Biochemist: The target is dynein light chain from Brassica cretica, possibly just one domain of it. Its sequence is: MNSTSLNDPHNNRQPRQLPPPPFQRELIIYRKNEVRNAQKKIADQNLKISVRVATEAAESAALDGKTFCIIQLDVGLDAAAVREAVSKVVEKKGMSIMMFSTDEIANKAVVCTGDQATRRH

The starting binder is a nanobody, numbered sequentially along its chain: QVQLVESGGGLVQAGGSLRLSCAASGRRLSRNPNAWFRQAPGKEREFVAAVNQGGSTLYADSVKGRFTISRDNAKNTVFLQMNSLKPEDTAVYYCAAAASSYLSGREGLFVYWGQGTQVTVSS

Folding the sequences together gives this model.
Amino acid sequence: MNSTSLNDPHNNRQPRQLPPPPFQRELIIYRKNEVRNAQKKIADQNLKISVRVATEAAESAALDGKTFCIIQLDVGLDAAAVREAVSKVVEKKGMSIMMFSTDEIANKAVVCTGDQATRRH
Amino acid sequence: QVQLVESGGGLVQAGGSLRLSCAASGRRLSRNPNAWFRQAPGKEREFVAAVNQGGSTLYADSVKGRFTISRDNAKNTVFLQMNSLKPEDTAVYYCAAAASSYLSGREGLFVYWGQGTQVTVSS
């Protein structure tokens, strides 16, 4: 409770710029780790959702006699999730596919395509 | 964390009407298809209705002309208006949301699910 008055009228000194105390640095590092862990959870969830949903959509399209489909995924700008979904569909279904995901606020998209012919290496 | 909460279920006489609501949090429903599924005791869960981001709809044959799916994007809520109810409409009704733009009644395309609301139609 040592900061009930920030501007003491009898004090003309300005405080020097100091590095944050050690406990504040540890708190800052702890919060960065929490953010990093949350980001990793989101990325893992995006990956699982993208592969599952893309595989199911490709199966449905194949049953309808299609050999190509275009699918929008809802994983923001997570390019890794989109690429993995495309890879799994091409690998498992032998279907040509284009998948994309958008971030409306950033006005950006990630796009990935996979072709049955390019998989023959 | 995405949550879908259904409401509006209950007991109604045959020929009656109910309106189900599905309120979502943690996710905007407007980006992808939303659907209703139902499961009667001892039966597999079956597709009822879906609506995509552009407002196109898909209905199971057993409910066409009687049920209407709609969405209020401002309220982040999906509705199922059920008219001319029959005893065979008795089931737990589930709200579901997809994680892709593909419109289909296939259950596997729906990633987020509510807990369900009971609808009972007496003869």
């Amino acid at each position: 409770m040592n900061s009930t008055s920030l501007n003491d009228p009898h004090n003309n000194r300005q405080p020097r710029q100091l590095p944050p105390p050690p406990f504040q640095r540890e708190l800052i590092i702890y919060r960065k780790n929490e953010v990093r862990n949350a980001q990793k959870k989101i990325a893992d969830q995006n990956l699982k959702i993208s592969v599952r949903v893309a595989t199911e959509a490709a199966e449905s399209a194949a049953l309808d006699g299609k050999t190509f489909c275009i699918i929008q995924l809802d994983v923001g700008l997570d390019a890794a999730a989109v690429r993995e979904a495309v890879s799994k569909v091409v690998e498992k279904k032998g279907m040509s596919i284009m998948m994309f995901s958008t971030d409306e606020i950033a006005n950006k998209a990630v796009v990935c395509t996979g072709d049955q012919a390019t998989r023959r290496h | 964390q995405v949550q879908l909460v259904e409401s509006g279920g209950g007991l109604v006489q045959a020929g009656g009407s109910l309106r189900l609501s599905c309120a979502a949090s943690g996710r905007r429903l407007s980006r992808n298809p939303n659907a209703w599924f139902r499961q009667a005791p001892g039966k597999e869960r079956e597709f009822v209705a879906a609506v995509n981001q552009g407002g196109s709809t898909l209905y199971a044959d057993s409910v066409k002309g009687r049920f209407t799916i709609s969405r209020d994007n401002a309220k982040n809520t999906v509705f199922l208006q059920m008219n001319s109810l029959k005893p065979e409409d008795t089931a737990v009704y589930y709200c579901a949301a997809a994680a892709s733009s593909y419109l289909s009644g296939r259950e596997g395309l729906f990633v987020y699910w509510g807990q369900g609301t009971q609808v009972t139609v007496s003869s």

Which site does it occupy?

Structural biologist: A helical face of the target running from Ile49 to Asp64, the strand from Ile70 to Leu73, and loop residues including Asp74 and Glu104. Everything here, structures and outcomes alike, comes from predictions, and real binding may differ.

Biochemist: What does Ser100Ala do? In CDR3, Ser100 only grazes the target's Val53, Ile71, Gln72 and Leu73.

Structural biologist: It is predicted to improve binding, and becomes the reference for comparison. Ala100 packs against Val53. This mostly nonpolar spot probably suits a methyl group better than a hydroxyl with no partner.

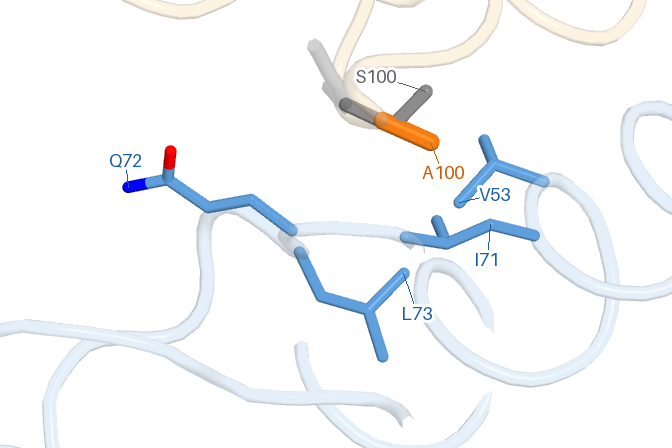
Ser100Ala beside the target's Val53, Ile71, Gln72 and Leu73, with the old side chain gray, the new one orange and target residues blue. In every panel, a dashed line is a polar contact in that particular model; the discussion ignores those that don't recur across predictions.

Biochemist: And Leu29Ser in CDR1, where the leucine has no consistent contact with the target?

Structural biologist: Predicted binding is stronger, so the reference now carries both changes. Ser29 merely brushes the target's Glu104, while the binder's Arg27 gains contact with the target's Ile105. The benefit may come indirectly, from how the loop settles.

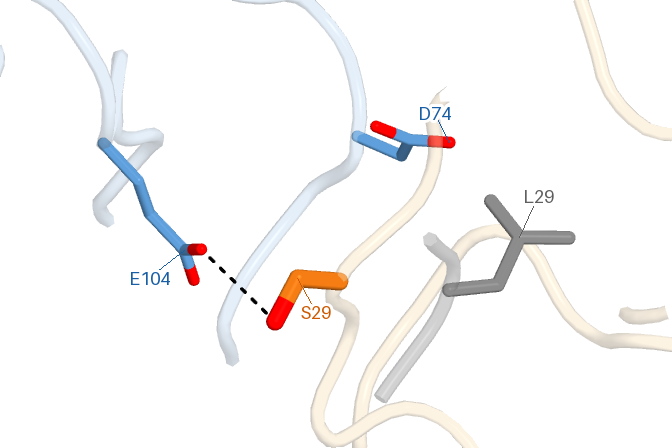
Leu29Ser with the target's Asp74 and Glu104.

Biochemist: CDR3's Tyr102 lies against the target's Ala57, Ser60 and Ala61 and hydrogen-bonds to Asp64. What about Tyr102Val?

Structural biologist: Predicted binding is reduced. Valine keeps only the Ala57 contact. The binder's Ser104 and Arg106 also lose their hold on Ser60, and Arg27 leaves Ile105. Tyrosine's long ring and hydroxyl seem to span a stretch of helix that valine cannot.

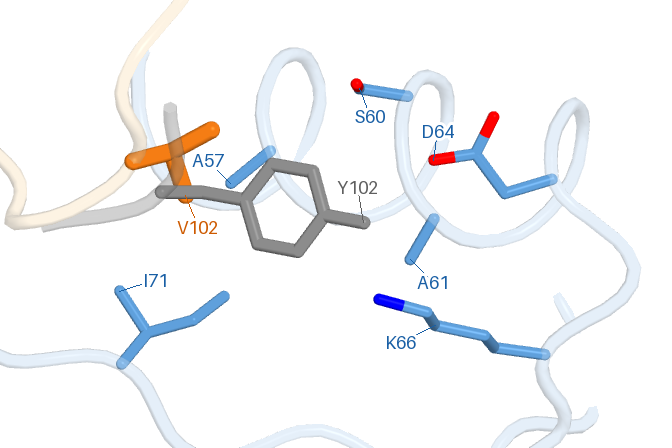
Tyr102Val with the target's Ala57, Ser60, Ala61 and Asp64.

Biochemist: Val111, also in CDR3, lightly touches the target's Ile49, Arg52 and Val53. How does Val111Thr fare?

Structural biologist: It is predicted to impair binding severely. Thr111 hydrogen-bonds to Arg52, and the binder's Arg106 trades packing on the target's Glu59 for a salt bridge to it and a hydrogen bond to Ser60. But the binder's Ala99 loses contact with Val53. The new polar bonds may not repay disturbing a nonpolar patch.

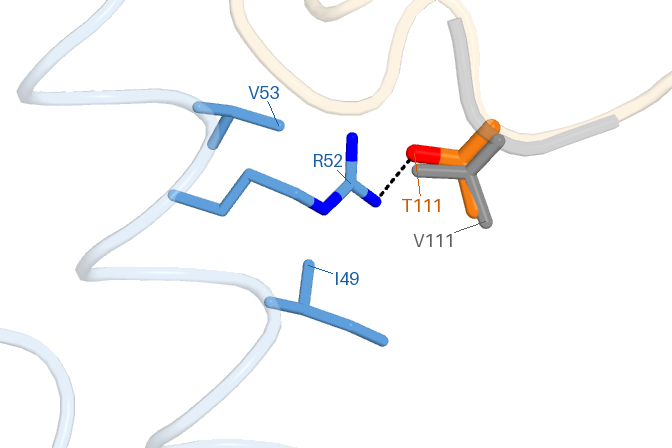
Val111Thr with the target's Ile49, Arg52 and Val53.

Biochemist: What happens with Ala100Leu, given that the alanine rests on the target's Val53?

Structural biologist: Predicted binding is much weaker. The binder shifts, and Leu100 meets the target's Ala57, Cys69 and Ile71. The backbone hydrogen bonds from binder Ala99 to target Asp74 and binder Ser101 to target Gln72 disappear, and Ala99 pairs with Gln72 instead. Leucine is probably too bulky, pushing CDR3 out of register with the strand.

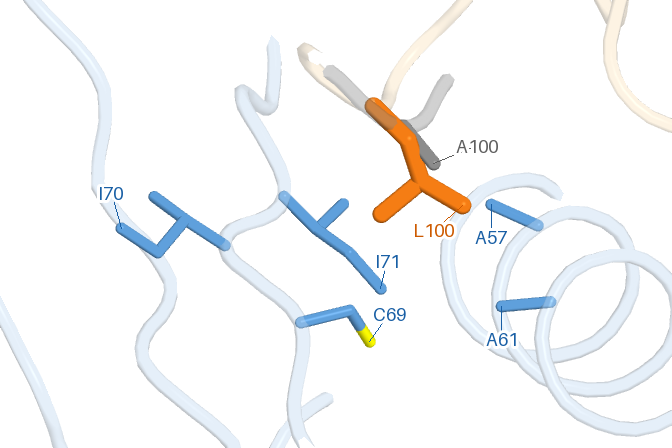
Ala100Leu with the target's Ala57, Cys69 and Ile71, the earlier binder overlaid on the variant's pose.

Biochemist: Arg106 in CDR3 packs along the target's Glu56, Glu59 and Ser60, forming a salt bridge with Glu56. What does Arg106Gln give?

Structural biologist: It is predicted to diminish binding sharply. Glutamine only skims Glu56 and Ser60. Being shorter and neutral, it likely serves this acidic patch poorly.

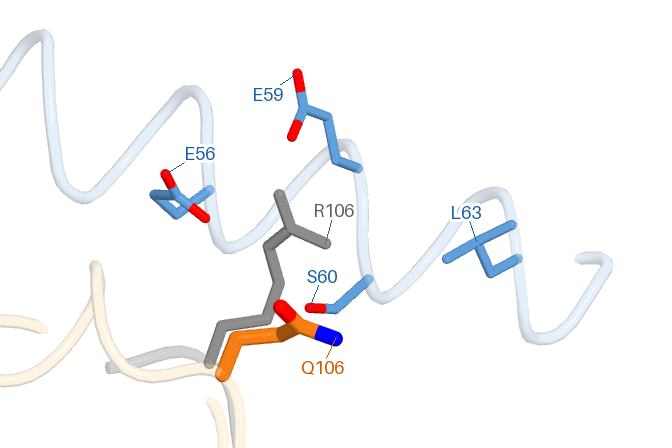
Arg106Gln with the target's Glu56, Glu59 and Ser60.

Biochemist: And Arg106Lys, facing those same residues?

Structural biologist: Predicted binding is weaker, though less so than with glutamine. Lysine makes only glancing contacts and no salt bridge. Positive charge apparently helps, but arginine's reach and broad guanidinium group seem to matter too.

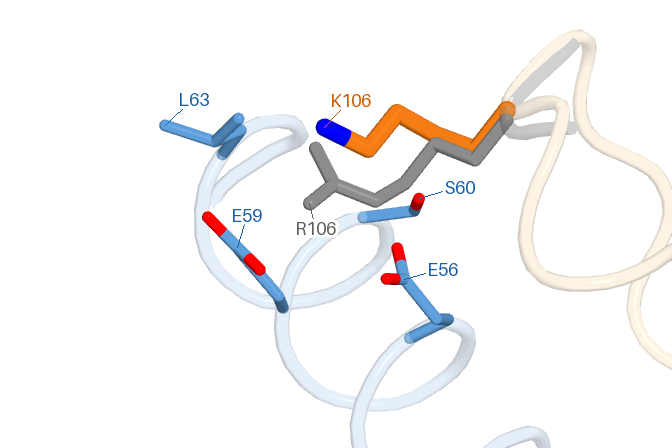
Arg106Lys with the target's Glu56, Glu59 and Ser60.

Biochemist: Ser101 in CDR3 sits against the target's Gln72 and hydrogen-bonds to its backbone through both main chain and side chain. What about Ser101Asp?

Structural biologist: Predicted binding is greatly reduced. Asp101 just grazes the target's Ile70 and Gln72, the hydrogen bonds are gone, and the binder's Arg106 loses its packing on Glu59. A small hydroxyl probably fits against this strand in a way that a carboxylate cannot.

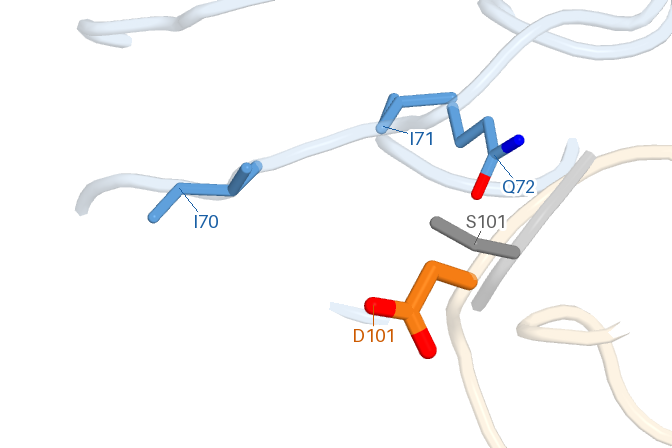
Ser101Asp with the target's Ile70, Ile71 and Gln72.

Biochemist: CDR3's Ser104 hydrogen-bonds to the target's Ser60. How does Ser104Thr compare?

Structural biologist: It is predicted to impair binding. That bond is lost, as is Arg106's packing on Glu59, although the binder's Tyr102 gains a hydrogen bond to the target's Lys66. The extra methyl may keep the hydroxyl from lining up.

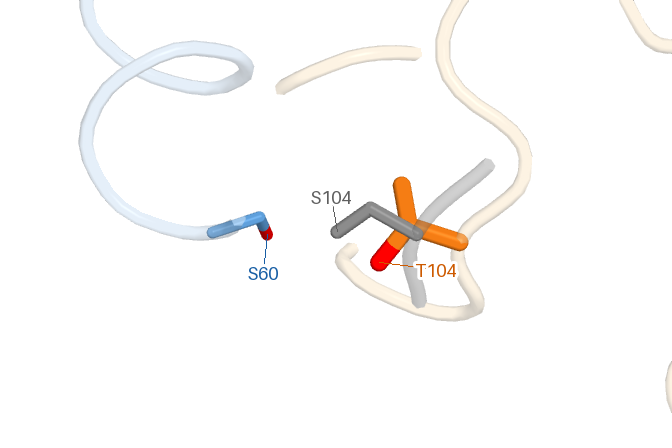
Ser104Thr with the target's Ser60.

Biochemist: What of Leu109Val in CDR3, where leucine covers the target's Val53, Glu56 and Ala57?

Structural biologist: This change is predicted to boost binding and joins the reference. Val109 keeps Glu56 and Ala57 but not Val53. The binder's Ala100 also packs less on Val53, and Tyr102 less on Ala57, so the contacts don't explain the gain.

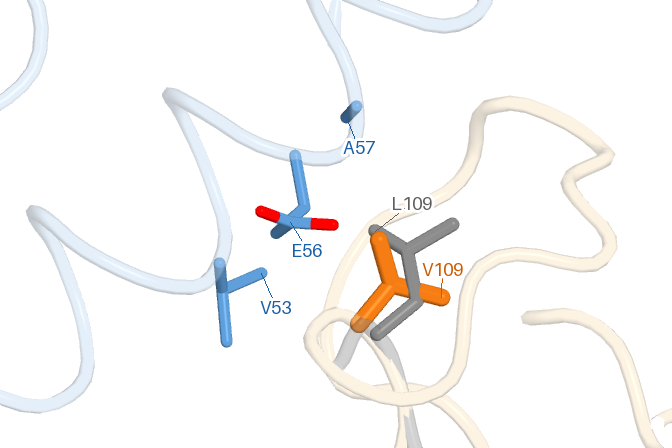
Leu109Val with the target's Val53, Glu56 and Ala57.

Biochemist: Ala99 in CDR3 touches the target's Val53 and pairs backbones with Asp74. What does Ala99Tyr do?

Structural biologist: Predicted binding is weaker. Tyrosine preserves the pairing and spreads over the target's Ile49, Val53, Asp74 and Val75, but the binder's Tyr112 loses its hydrogen bond to Asp74. The ring may crowd out its neighbor.

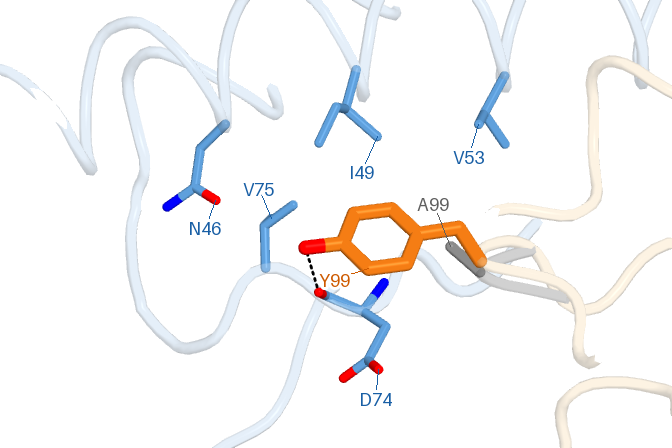
Ala99Tyr with the target's Ile49, Val53, Asp74 and Val75.

Biochemist: What about Arg106Ser, at the arginine that salt-bridges the target's Glu56 and lies along Glu59 and Ser60?

Structural biologist: Predicted binding is far weaker. The variant cannot be placed reliably on the target, so its contacts are uncertain. Serine presumably lacks both the length and the charge to hold that patch.

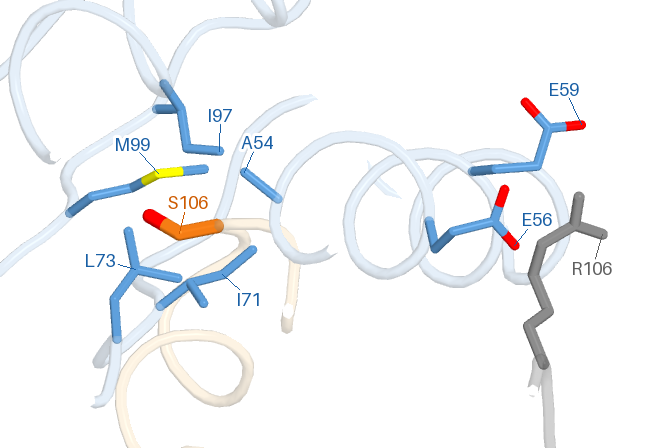
Arg106Ser overlaid on the reference pose, with target residues including Glu56 and Glu59.

Biochemist: In the reference, CDR1's Arg31 has only slight contact with the target's Gln72 and Glu104. And Arg31Lys?

Structural biologist: Predicted binding is essentially unchanged, and the reference keeps arginine. Lys31 forms a salt bridge with Glu104, but such a pair at the edge of an interface may add little.

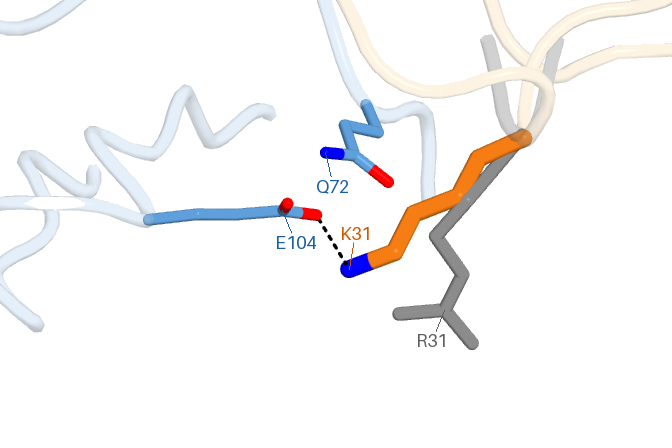
Arg31Lys with the target's Gln72 and Glu104.

Biochemist: How does Ala100Leu fare with Val109 present? Ala100 now lightly touches the target's Val53, Ala57, Ile71, Gln72 and Leu73.

Structural biologist: Again it is predicted to impair binding severely. The binder adopts a different pose, where Leu100 has no lasting target contact. Those light contacts probably marked a tight enclosure with little room to spare.

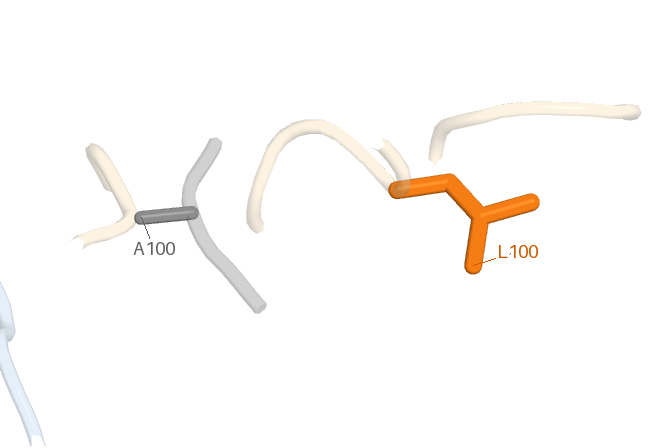
Ala100Leu with the earlier binder overlaid on the variant's pose and no target residue near enough to draw.

Biochemist: Gly108 in CDR3 hydrogen-bonds through its backbone to the target's Arg52. What does Gly108Glu bring?

Structural biologist: Predicted binding is reduced. The bond survives, Glu108 packs on the target's Arg52 and Glu56, and the binder's Arg31 and Tyr102 gain contacts. However, the new carboxylate sits close to Glu56, and repulsion may outweigh those additions.

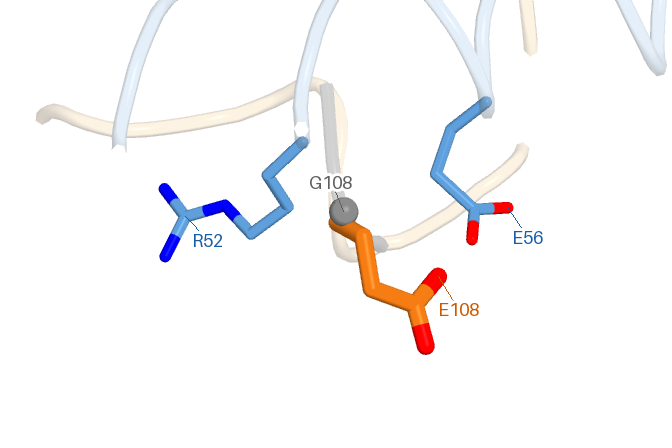
Gly108Glu with the target's Arg52 and Glu56.

Biochemist: And Arg106Asn, replacing the arginine that contacts the target's Glu56, Glu59 and Ser60?

Structural biologist: It is predicted to diminish binding greatly. Asn106 packs on Glu56 and hydrogen-bonds to its side chain and backbone, but reaches neither Glu59 nor Ser60. Neutral hydrogen bonds seem a poor substitute for a long, charged side chain.

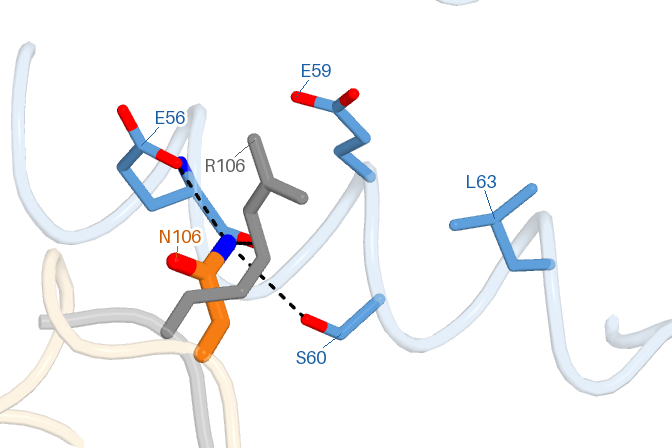
Arg106Asn with the target's Glu56, Glu59 and Ser60.

Biochemist: What about Ser101Arg, where serine hydrogen-bonds to the backbone of the target's Gln72?

Structural biologist: Predicted binding is much weaker. Arg101 keeps the backbone pairing, hydrogen-bonds to Gln72 and forms a salt bridge with the target's Glu104. Yet serine's side-chain bond to the strand backbone is gone, the binder's Tyr102 loses Ala61 and Asp64, and Ala99 loses Val53. With aspartate also unfavorable, serine's size and hydroxyl probably matter more than either charge.

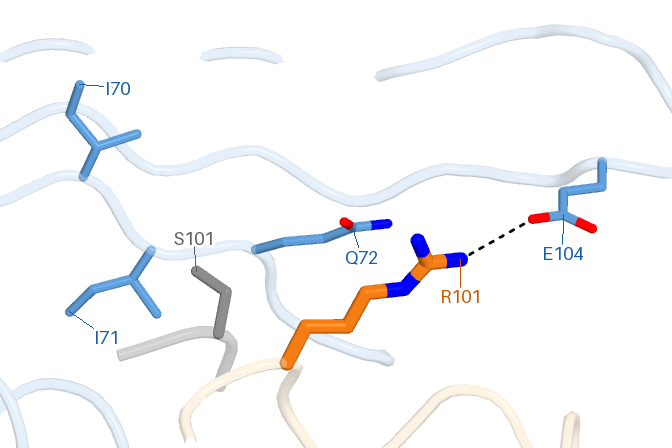
Ser101Arg with the target's Ile70, Ile71, Gln72 and Glu104.

Biochemist: Which design comes out best overall?

Structural biologist: The one with Leu29Ser/Ser100Ala/Leu109Val. Its predicted binding is far stronger than the starting design's, though the modelled interface is only moderately certain. Its sequence is: QVQLVESGGGLVQAGGSLRLSCAASGRRSSRNPNAWFRQAPGKEREFVAAVNQGGSTLYADSVKGRFTISRDNAKNTVFLQMNSLKPEDTAVYYCAAAAASYLSGREGVFVYWGQGTQVTVSS

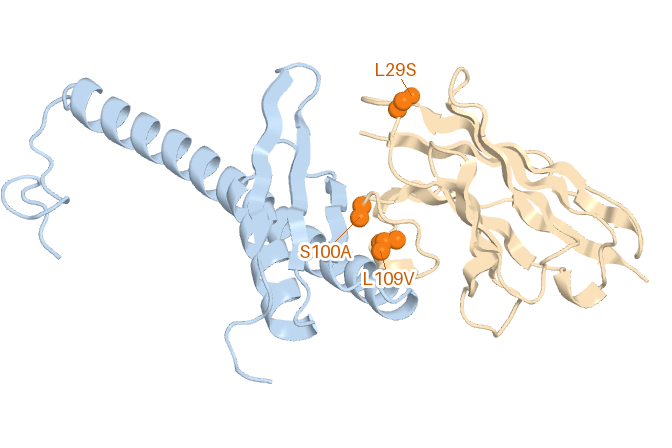
The whole final complex, with the target pale blue, the binder pale orange and side chains that differ from the start as orange spheres.

Biochemist: So what does this target want from a binder?

Structural biologist: The predictions favor a CDR3 that pairs with the target's strand while lying along its helix. On the strand side, the binder's Ala99 and Ser101 make backbone bonds to Asp74 and Gln72, and its Tyr112 and Arg28 also engage Asp74. Small side chains are favored here: alanine at 99 and 100, serine at 101.

Along the helix, they favor binder Arg106 against the acidic Glu56 and Glu59, Tyr102 reaching Asp64, Ser104 bonding to Ser60, and valines at 109 and 111. In CDR1, serine is preferred to leucine at 29, while 31 accepts arginine or lysine.

They disfavor bulk at binder positions 99 to 101, charge at 101, shorter residues at 102 or 106, threonine at 104 or 111, and an acid at 108 beside the target's Glu56. Extra contacts often fail to help predicted binding when they come at the cost of existing ones.